The target is the ligase-associated DNA damage response endonuclease PdeM from Rhodospirillales, possibly a single domain of it, and the binder is a nanobody.

Target sequence: MNPAPFHIAGERVMLDPAGVLYWPAAKLLAVADLHLEKGSASARRGALVPPWDSRMTLDRLVQRVGFWRPDIVVALGDSFHDRDGPARLPTAEADRLRRIAAAARLFWVLGNHDPVPPAGLPGEHGETFQLGPLAFRHESHGRRPLPRDEAERAEICGHHHPKAKITTRGGTISRPCFVADAGRMIMPAFGAYTGGLDVLHPAISGLFPRGGRAFLLGSERLFSFGLAEIRAASS

Starting nanobody sequence: DVQLQESGGGLVQAGGSLRLSCAASGSIDDFIAVGWWRQAPGKEREFVARIRPDGRTYLADSVKGRFTISIDSAENTLALQMNRLKPEDTAVYYCFAVGDELYWGQGTQVTVSS

Modelled complex:
């Protein structure tokens, strides 16, 4: 794993190939769109999705928390696939979240639709987590306006599950990515079995009218491309 | 398997002080964090304080300025110094350690009389 630095609002953050963001000055780890219990929700409706998806997702999260050793962990909303997901979470997986909350301040950012805090699980909650110049929210204020702290200079968001296409020797593939400019970042979805939206789709590209960069998740490192570069290659 | 043993609980008058101690079977320096939770009668368990081996601490707002958490690496013990105790601090205090799992002690009773 070879994390890459990025500067936003005068702050240095580390983009992790596993799809998390670490902010060294704050010792803060951010993760977007966990979608825990998606498999069990789908199985109850007869879908063919493995029921152990939360274990796989939390295994990955625990590994990155162990690596970065943050003081603060922020989950950027859509942490459970549905509102009954916390009740379906196996005790072993709930205990892993309790372990994270014992080692770090855990904050659940609530989504843009009347979502409830995860019942029976530890942590604080709110619509936005503000620290210094950075605001952590589920959806960009450019799409869903929320009250803003006067100290805010940039936002870190999830929601859109951004993906970008790259050309490889074997053809074109689509990869989860971070998308960012000087004042806004959208994080890739962390959860298993998540769909995604291409960075050129207007719902994402409209948030970066002056351009920006995509940081595509590789197995060992990130691959960086300008949004204008990606757009030109697709035409 | 990690074993944690609390000591130092008891009865104290409001405004008084107590020092809780926690001995661990493994090296405290090998954990991600160690600390204290408490549970008052009829209430859910509440975070009190944690400390990392590098000395970084975090305390709940309800105890900031009154409680101090520390590690003695030479004695391999965790301590909670509780000053200016209030009746609201009455609870069973549990030592915890974060390693490959979350480990708990059996708890020690603290009772603060008015």
């Amino acid at each position: 794993m070879n994390p890459a630095p990025f500067h936003i609002a005068g702050e240095r953050v580390m983009l992790d190939p596993a799809g998390v963001l670490y902010w060294p000055a704050a010792k803060l780890l951010a993760v977007a769109d966990l979608h825990l219990e998606k498999g069990s929700a789908s199985a109850r409706r007869g879908a063919l999705v493995p029921p152990w998806d939360s274990r796989m997702t939390l295994d990955r999260l625990v590994q990155r928390v162990g690596f970065w050793r943050p003081d603060i962990v922020v989950a950027l909303g859509d942490s459970f696939h549905d509102r009954d997901g916390p009740a379906r979470l196996p005790t072993a997986e709930a205990d892993r979240l309790r372990r994270i909350a014992a080692a770090a301040r855990l904050f659940w950012v609530l989504g843009n639709h009347d979502p409830v805090p995860p019942a029976g699980l530890p942590g604080e909650h709110g619509e936005t987590f503000q620290l210094g110049p950075l605001a952590f929210r589920h959806e960009s204020h450019g799409r869903r306006p929320l009250p803003r702290d006067e100290a805010e200079r940039a936002e870190i968001c999830g929601h859109h599950h951004p993906k970008a296409k790259i050309t490889t020797r074997g053809g074109t593939i689509s990869r989860p990515c971070f998308v960012a400019d000087a004042g806004r970042m959208i994080m890739p979805a962390f959860g298993a079995y998540t769909g995604g939206l291409d960075v050129l789709h207007p719902a994402i590209s409209g948030l970066f009218p002056r351009g920006g960069r995509a940081f595509l998740l590789g197995s060992e490192r990130l691959f960086s491309f300008g949004l204008a570069e990606i757009r030109a290659a697709s035409s | 398997d990690v074993q944690l043993q609390e000591s130092g609980g008891g009865l104290v008058q409001a405004g008084g002080s107590l020092r809780l101690s926690c001995a661990a079977s493994g090296s405290i320096d090998d954990f991600i964090a160690v600390g204290w939770w408490r549970q008052a009668p009829g209430k859910e368990r509440e975070f009190v304080a944690r400390i990392r081996p590098d000395g970084r601490t975090y305390l709940a707002d309800s105890v900031k300025g009154r409680f101090t958490i520390s590690i003695d690496s030479a004695e391999n013990t965790l301590a909670l110094q509780m000053n200016r105790l209030k009746p609201e601090d009455t609870a069973v205090y549990y030592c915890f350690a974060v390693g490959d799992e979350l480990y708990w002690g059996q708890g020690t009773q603290v009772t603060v009389s008015s």

Residues are numbered sequentially along each chain shown, not by an antibody scheme. Every structure, contact and binding effect described here was computed, not measured in the laboratory.

## Round 1: Arg56Asn

The first swap was in CDR2 of the nanobody. In the starting design, Arg56 formed a salt bridge with the target's Asp71 and packed against the target's Lys27, even though it shared that lysine's positive charge. Arg56Asn put a short, neutral, polar side chain in its place.

The swap was expected to hurt badly, so the starting design remained the incumbent. The prediction gave no dependable placement for the variant, which leaves its new contacts unknown. A likely reason for the loss is that asparagine has no charge with which to pair with Asp71.

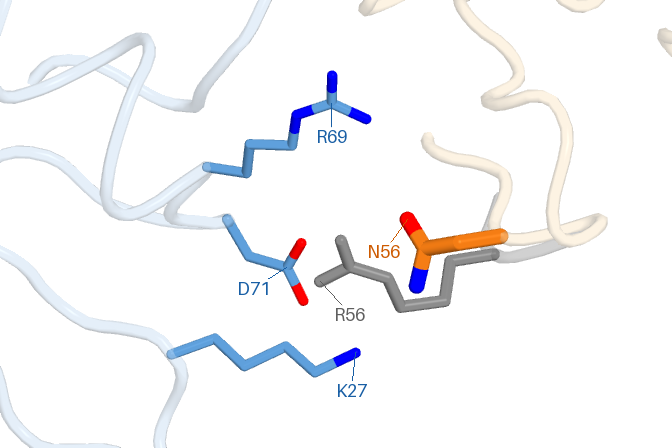
Close-up of Arg56Asn, with the old side chain in gray, the new one in orange and the target's Lys27, Arg69 and Asp71 in blue. These views use one predicted model apiece and draw its polar contacts as dashes; the description keeps to bonds found in a majority of the models.

## Round 2: Arg52His

Arg52, also in CDR2, reached the same loop of the target. Its side chain hydrogen-bonded to the backbone of Pro70 and Ala103 and formed a salt bridge with Asp71. Arg52His exchanged it for a smaller ring that is mostly uncharged at neutral pH.

A large predicted loss followed, and the swap was dropped. Here too the modelled complex was too uncertain for contacts to be read from it. The weaker positive charge of histidine probably suited a site facing Asp71 poorly.

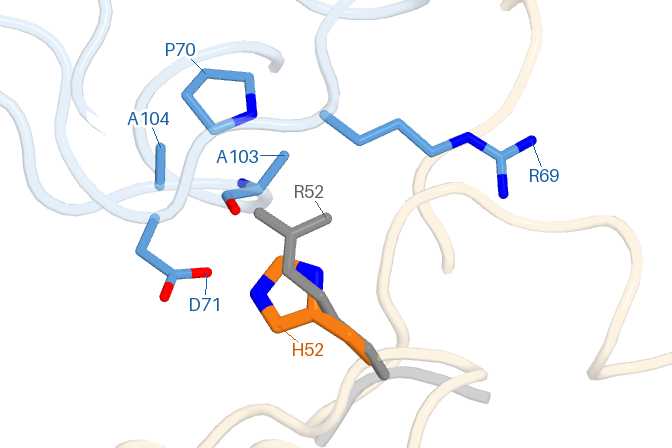
Close-up of Arg52His beside the target's Arg69, Pro70, Asp71, Ala103 and Ala104.

## Round 3: Arg56Lys

This round returned to Arg56, with its salt bridge to Asp71 and its packing on Lys27. Arg56Lys kept the positive charge but replaced arginine's broad, flat end group with a single amine.

The variant was expected to be a far weaker binder than the incumbent, which stayed as it was. No reliable pose emerged, so what the lysine would touch can't be said. Since the charge was preserved, charge alone does not appear to be enough at this position; the larger end group of arginine may matter as well.

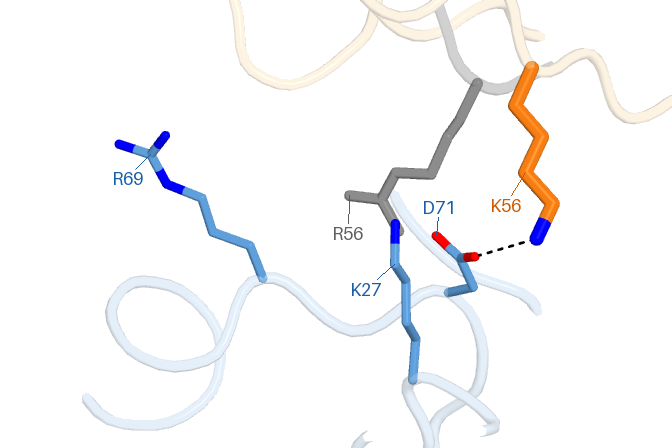
Close-up of Arg56Lys with the target's Lys27, Arg69 and Asp71.

## Round 4: Tyr58Trp

Tyr58 sits near the end of CDR2. In the incumbent it made only marginal contact with the target's Arg105 and Glu124. Tyr58Trp substituted a larger aromatic side chain.

The swap was expected to help, by a plain margin, and it was carried forward. Trp58 now packed against Arg105, and the binder's Arg50 gained a side-chain hydrogen bond to the backbone of Ala102. The likely reason is size: tryptophan offers more aromatic surface to lay against the target than tyrosine does.

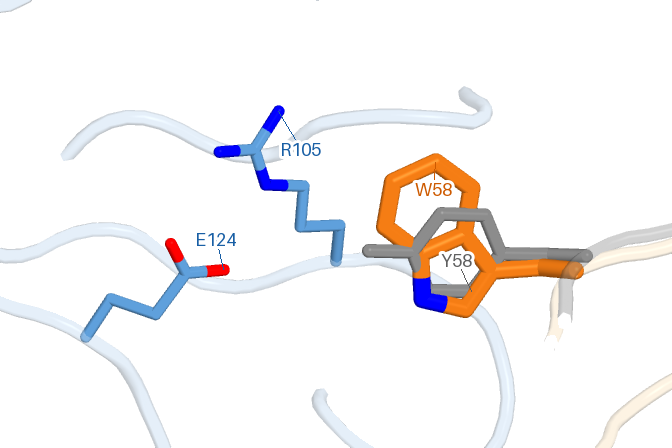
Close-up of Tyr58Trp with the target's Arg105 and Glu124.

## Round 5: Phe96Thr

With Trp58 in place, attention moved to CDR3. Phe96 packed on Ala102, in a helix of the target. Phe96Thr replaced its large aromatic ring with a small, polar side chain.

A large predicted gain resulted, and the threonine joined Trp58 in the incumbent. Thr96 itself had no steady contact with the target. Instead, the framework residue Trp37 now packed on Ala101 and Ala102, while Arg50 lost its hydrogen bond to the backbone of Ala102. One reading is that removing the bulky ring gave Trp37 room to reach the helix, though the contacts do not prove it.

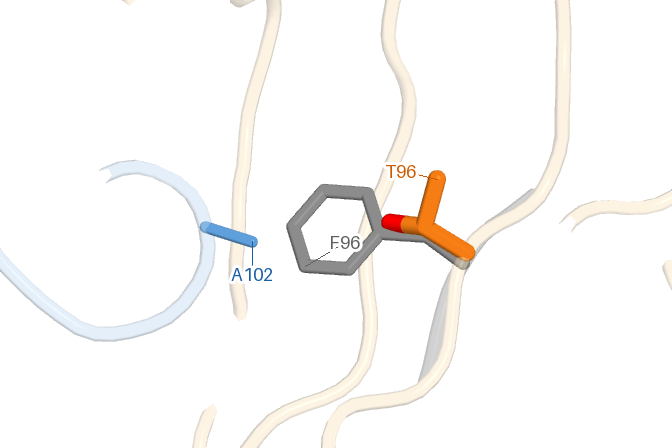
Close-up of Phe96Thr with the target's Ala102.

## Round 6: Leu102Gly

Leu102, toward the end of CDR3, packed on the target's Arg98, Arg99 and Ala102. Leu102Gly removed the side chain entirely.

The result was a large predicted loss, and the leucine was kept. The model could not settle on a credible arrangement for this variant. Glycine has no side chain to pack on the helix, which probably accounts for much of the damage.

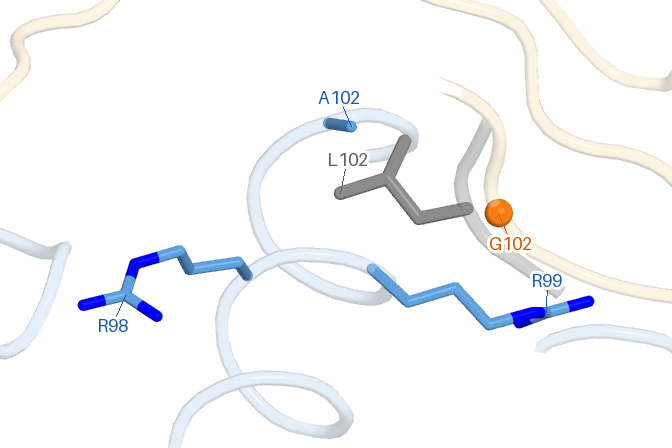
Close-up of Leu102Gly, with the variant laid onto the earlier design's pose, near the target's Arg98, Arg99 and Ala102.

## Round 7: Gly99Ala

Gly99, in the middle of CDR3, contributed through its backbone, which hydrogen-bonded to the target's Arg99. Gly99Ala added a single methyl group.

Predicted binding was essentially unchanged, and the incumbent kept its glycine. The backbone hydrogen bond to Arg99 was still there in the variant. That fits a contact made by the main chain, which such a small side chain need not disturb.

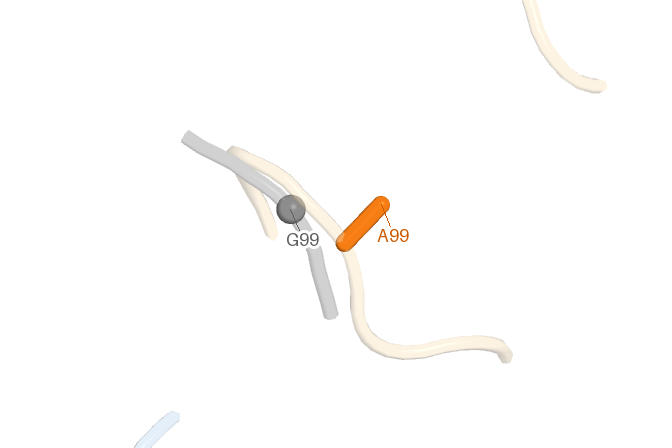
Close-up of Gly99Ala, where no target residue is close enough to be drawn.

## Round 8: Arg56Gln

Arg56 was tested again, now alongside Trp58 and Thr96. It still bridged to Asp71 and packed on Lys27. Arg56Gln offered a side chain that is longer than asparagine and polar, but neutral.

It was expected to be a weaker binder than the incumbent, and Arg56 was retained. This time the contacts could be read: Gln56 just grazed Asp71, and the packing on Lys27 was gone. Trp58, which had packed on Asp71 in the incumbent, packed on Arg105 instead. The missing positive charge is again the simplest explanation, as glutamine can't form a salt bridge with Asp71.

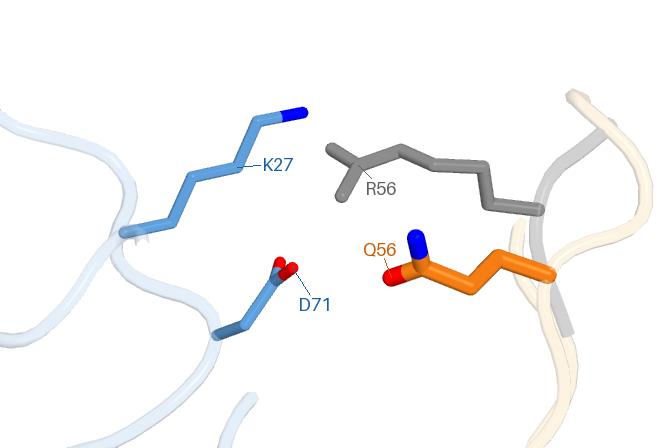
Close-up of Arg56Gln with the target's Lys27 and Asp71.

## Round 9: Leu102Phe

Leu102 still packed on Arg98, Arg99 and Ala102. Leu102Phe traded it for a larger, aromatic but equally greasy side chain.

The two designs were predicted to bind about equally well, so the leucine stayed. Phe102 packed on the same three target residues, while Trp58 moved its packing from Asp71 to Arg105. Both side chains are hydrophobic and large enough to cover this patch, which may be why the exchange cost nothing.

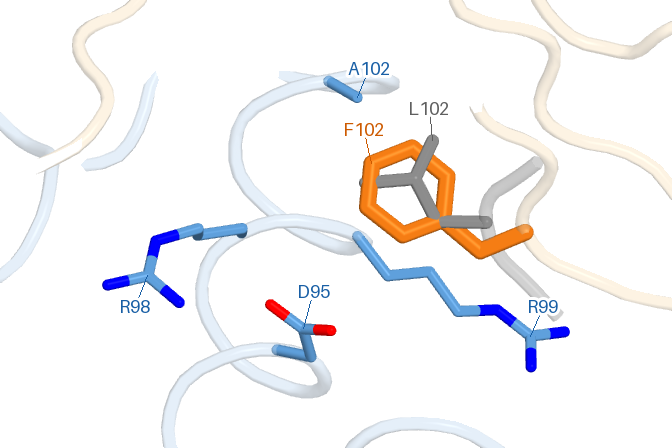
Close-up of Leu102Phe with the target's Asp95, Arg98, Arg99 and Ala102.

## Round 10: Arg50Gly

Arg50, at the start of CDR2, hydrogen-bonded through its side chain to the backbone of Ala101 and packed on Ala103 and Ala104. Arg50Gly took away everything beyond the backbone.

This brought a plain predicted loss, and the arginine stayed. Gly50 kept no steady contact with the target. Neighbors made some new ones: Ala33 packed on Ala103, and Arg52 and Arg56 both packed on Asp71, while Trp58 let go of Asp71. These gains evidently did not make up for what the long, polar side chain had supplied.

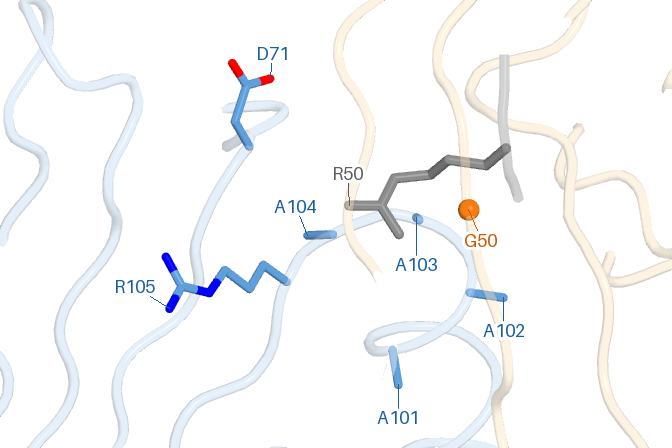
Close-up of Arg50Gly with the target's Asp71, Ala101, Ala102, Ala103, Ala104 and Arg105.

## Round 11: Arg50Phe

At the same position, with the same hydrogen bond and alanine packing at stake, Arg50Phe supplied bulk without charge or polarity.

The swap was expected to hurt severely, and it was not kept. The binder could not be placed on the target with any confidence. Phenylalanine can pack, but its side chain can't hydrogen-bond to the target's backbone, and that is a plausible source of the loss.

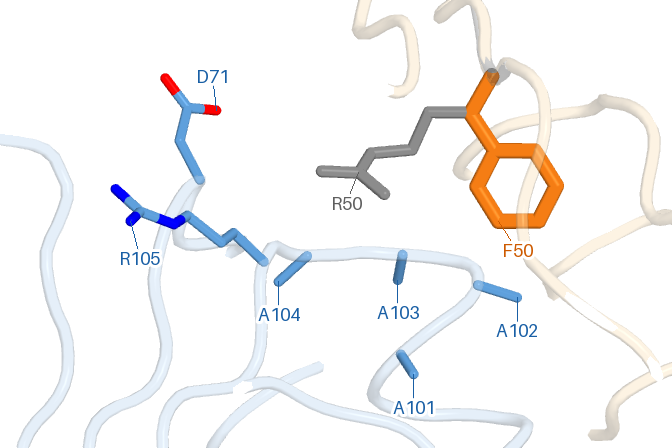
Close-up of Arg50Phe, with the variant laid onto the earlier design's pose, near the target's Asp71, Ala101, Ala102, Ala103, Ala104 and Arg105.

## Round 12: Arg52Lys

In the incumbent of this round, Arg52 hydrogen-bonded to the backbone of Arg69, Pro70 and Ala103 and formed a salt bridge with Asp71. Arg52Lys kept the charge on a slimmer side chain.

A plain gain was predicted, and Lys52 was carried forward with Trp58 and Thr96. Lys52 preserved the salt bridge and the hydrogen bonds to Pro70 and Ala103, but not the one to Arg69. Nearby, Arg50 gained a hydrogen bond to the backbone of Ala102 and packed on that residue. Retained charge explains why lysine was tolerated; why it should be better than arginine is less clear, though the added Arg50 contacts may contribute.

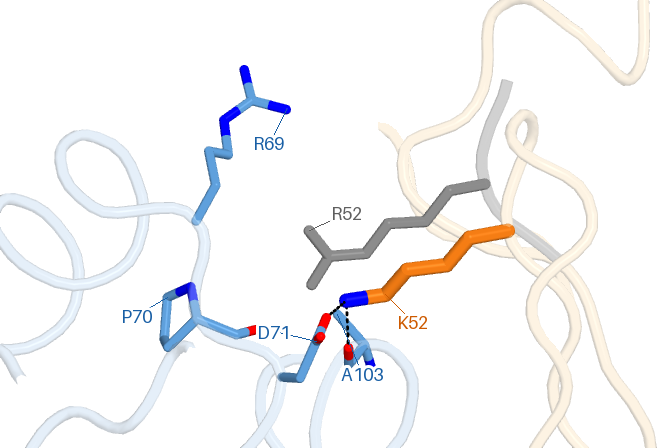
Close-up of Arg52Lys with the target's Arg69, Pro70, Asp71 and Ala103.

## Round 13: Asp100Ser

Asp100, in CDR3, lay at the margin of the interface, only just reaching the target's Arg99. Asp100Ser replaced its negative charge with a small, neutral, polar group.

No real change in binding was predicted, and the incumbent stood. Ser100 touched Arg99 as lightly as the aspartate had. With so little contact either way, the side chain probably had little to lose.

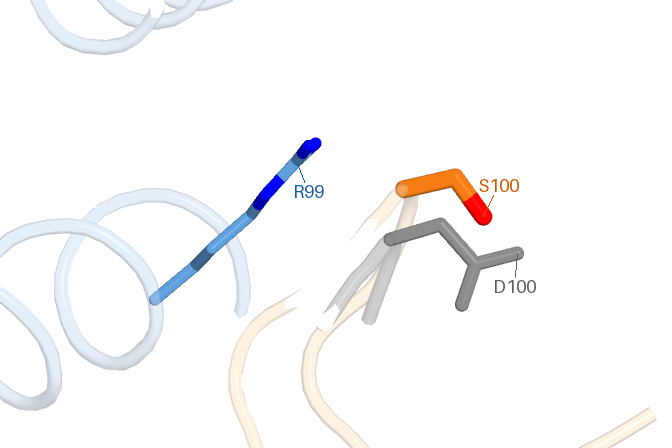
Close-up of Asp100Ser with the target's Arg99.

## Round 14: Glu101Asp

The neighboring Glu101 also made only slight contact with Arg99. Glu101Asp kept the negative charge and shortened the side chain.

The variant was expected to perform much like the incumbent, which was left alone. Asp101 remained at the fringe of Arg99, and Val98 no longer packed on that arginine. The small chemical change at an edge position is consistent with the flat result.

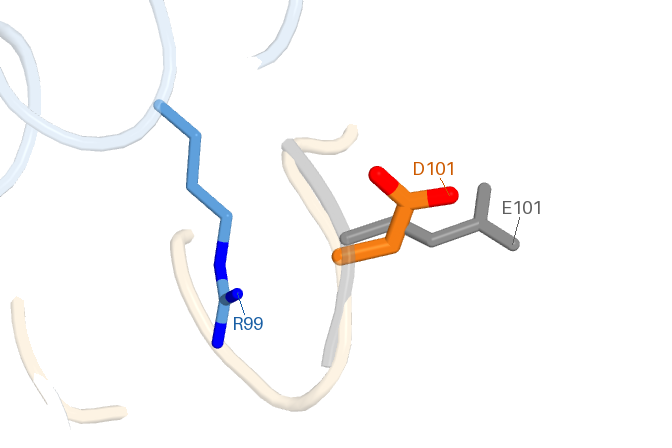
Close-up of Glu101Asp with the target's Arg99.

## Round 15: Ile32Asp

Ile32, in CDR1, brushed against the target's Arg69, Arg99 and Ala103 without packing firmly on any of them. Ile32Asp exchanged a greasy side chain for a negatively charged one.

Predicted binding was level with the incumbent's, so Ile32 stayed. Asp32 did form a salt bridge with Arg99, as opposite charges would allow, and Ala33 packed on Ala103. The contacts don't show why these additions brought no benefit.

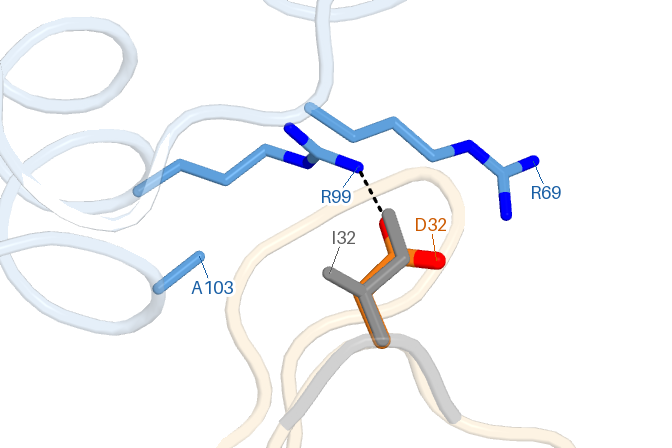
Close-up of Ile32Asp with the target's Arg69, Arg99 and Ala103.

## The final design and what this target wants

The best design overall was the incumbent from Round 12, carrying Arg52Lys, Tyr58Trp and Phe96Thr. It was predicted to bind far more strongly than the starting nanobody, with a confidently modelled interface.

Final nanobody sequence: DVQLQESGGGLVQAGGSLRLSCAASGSIDDFIAVGWWRQAPGKEREFVARIKPDGRTWLADSVKGRFTISIDSAENTLALQMNRLKPEDTAVYYCTAVGDELYWGQGTQVTVSS

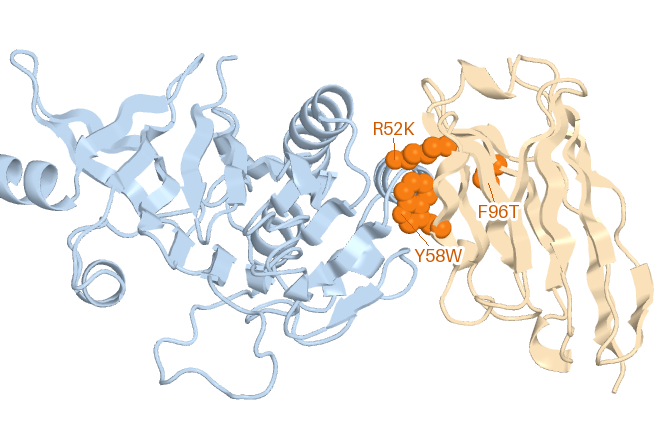
The whole final complex, with the target in pale blue, the binder in pale orange and the side chains that differ from the start as orange spheres.

The predictions favor a positively charged CDR2 facing the target's Asp71. Position 56 wants arginine specifically: asparagine, glutamine and even lysine were all expected to bind less well. Position 52 also wants a full positive charge, but there lysine was preferred to arginine, while histidine, tried in the starting design, fared badly. Position 50 favors a long side chain that can hydrogen-bond to the backbone of the alanine-rich stretch from Ala101 to Ala104; neither glycine nor phenylalanine could replace arginine.

Position 58 benefits from a broad aromatic side chain, and tryptophan was favored over tyrosine. Its packing partner shifted between Arg105 and Asp71 from model to model, so neither contact should be treated as fixed.

In CDR3, position 102 needs hydrophobic bulk against Arg98, Arg99 and Ala102. Leucine and phenylalanine both served, and glycine did not. At position 96, small and polar threonine was favored over phenylalanine, perhaps because it lets Trp37 reach the helix. Position 99 works through its backbone and accepts glycine or alanine.

The swaps tried at positions 32, 100 and 101 changed little, even where one added a salt bridge. The predictions therefore advise against giving up the CDR2 charges or the bulk at position 102, and against assuming that every new contact will strengthen binding.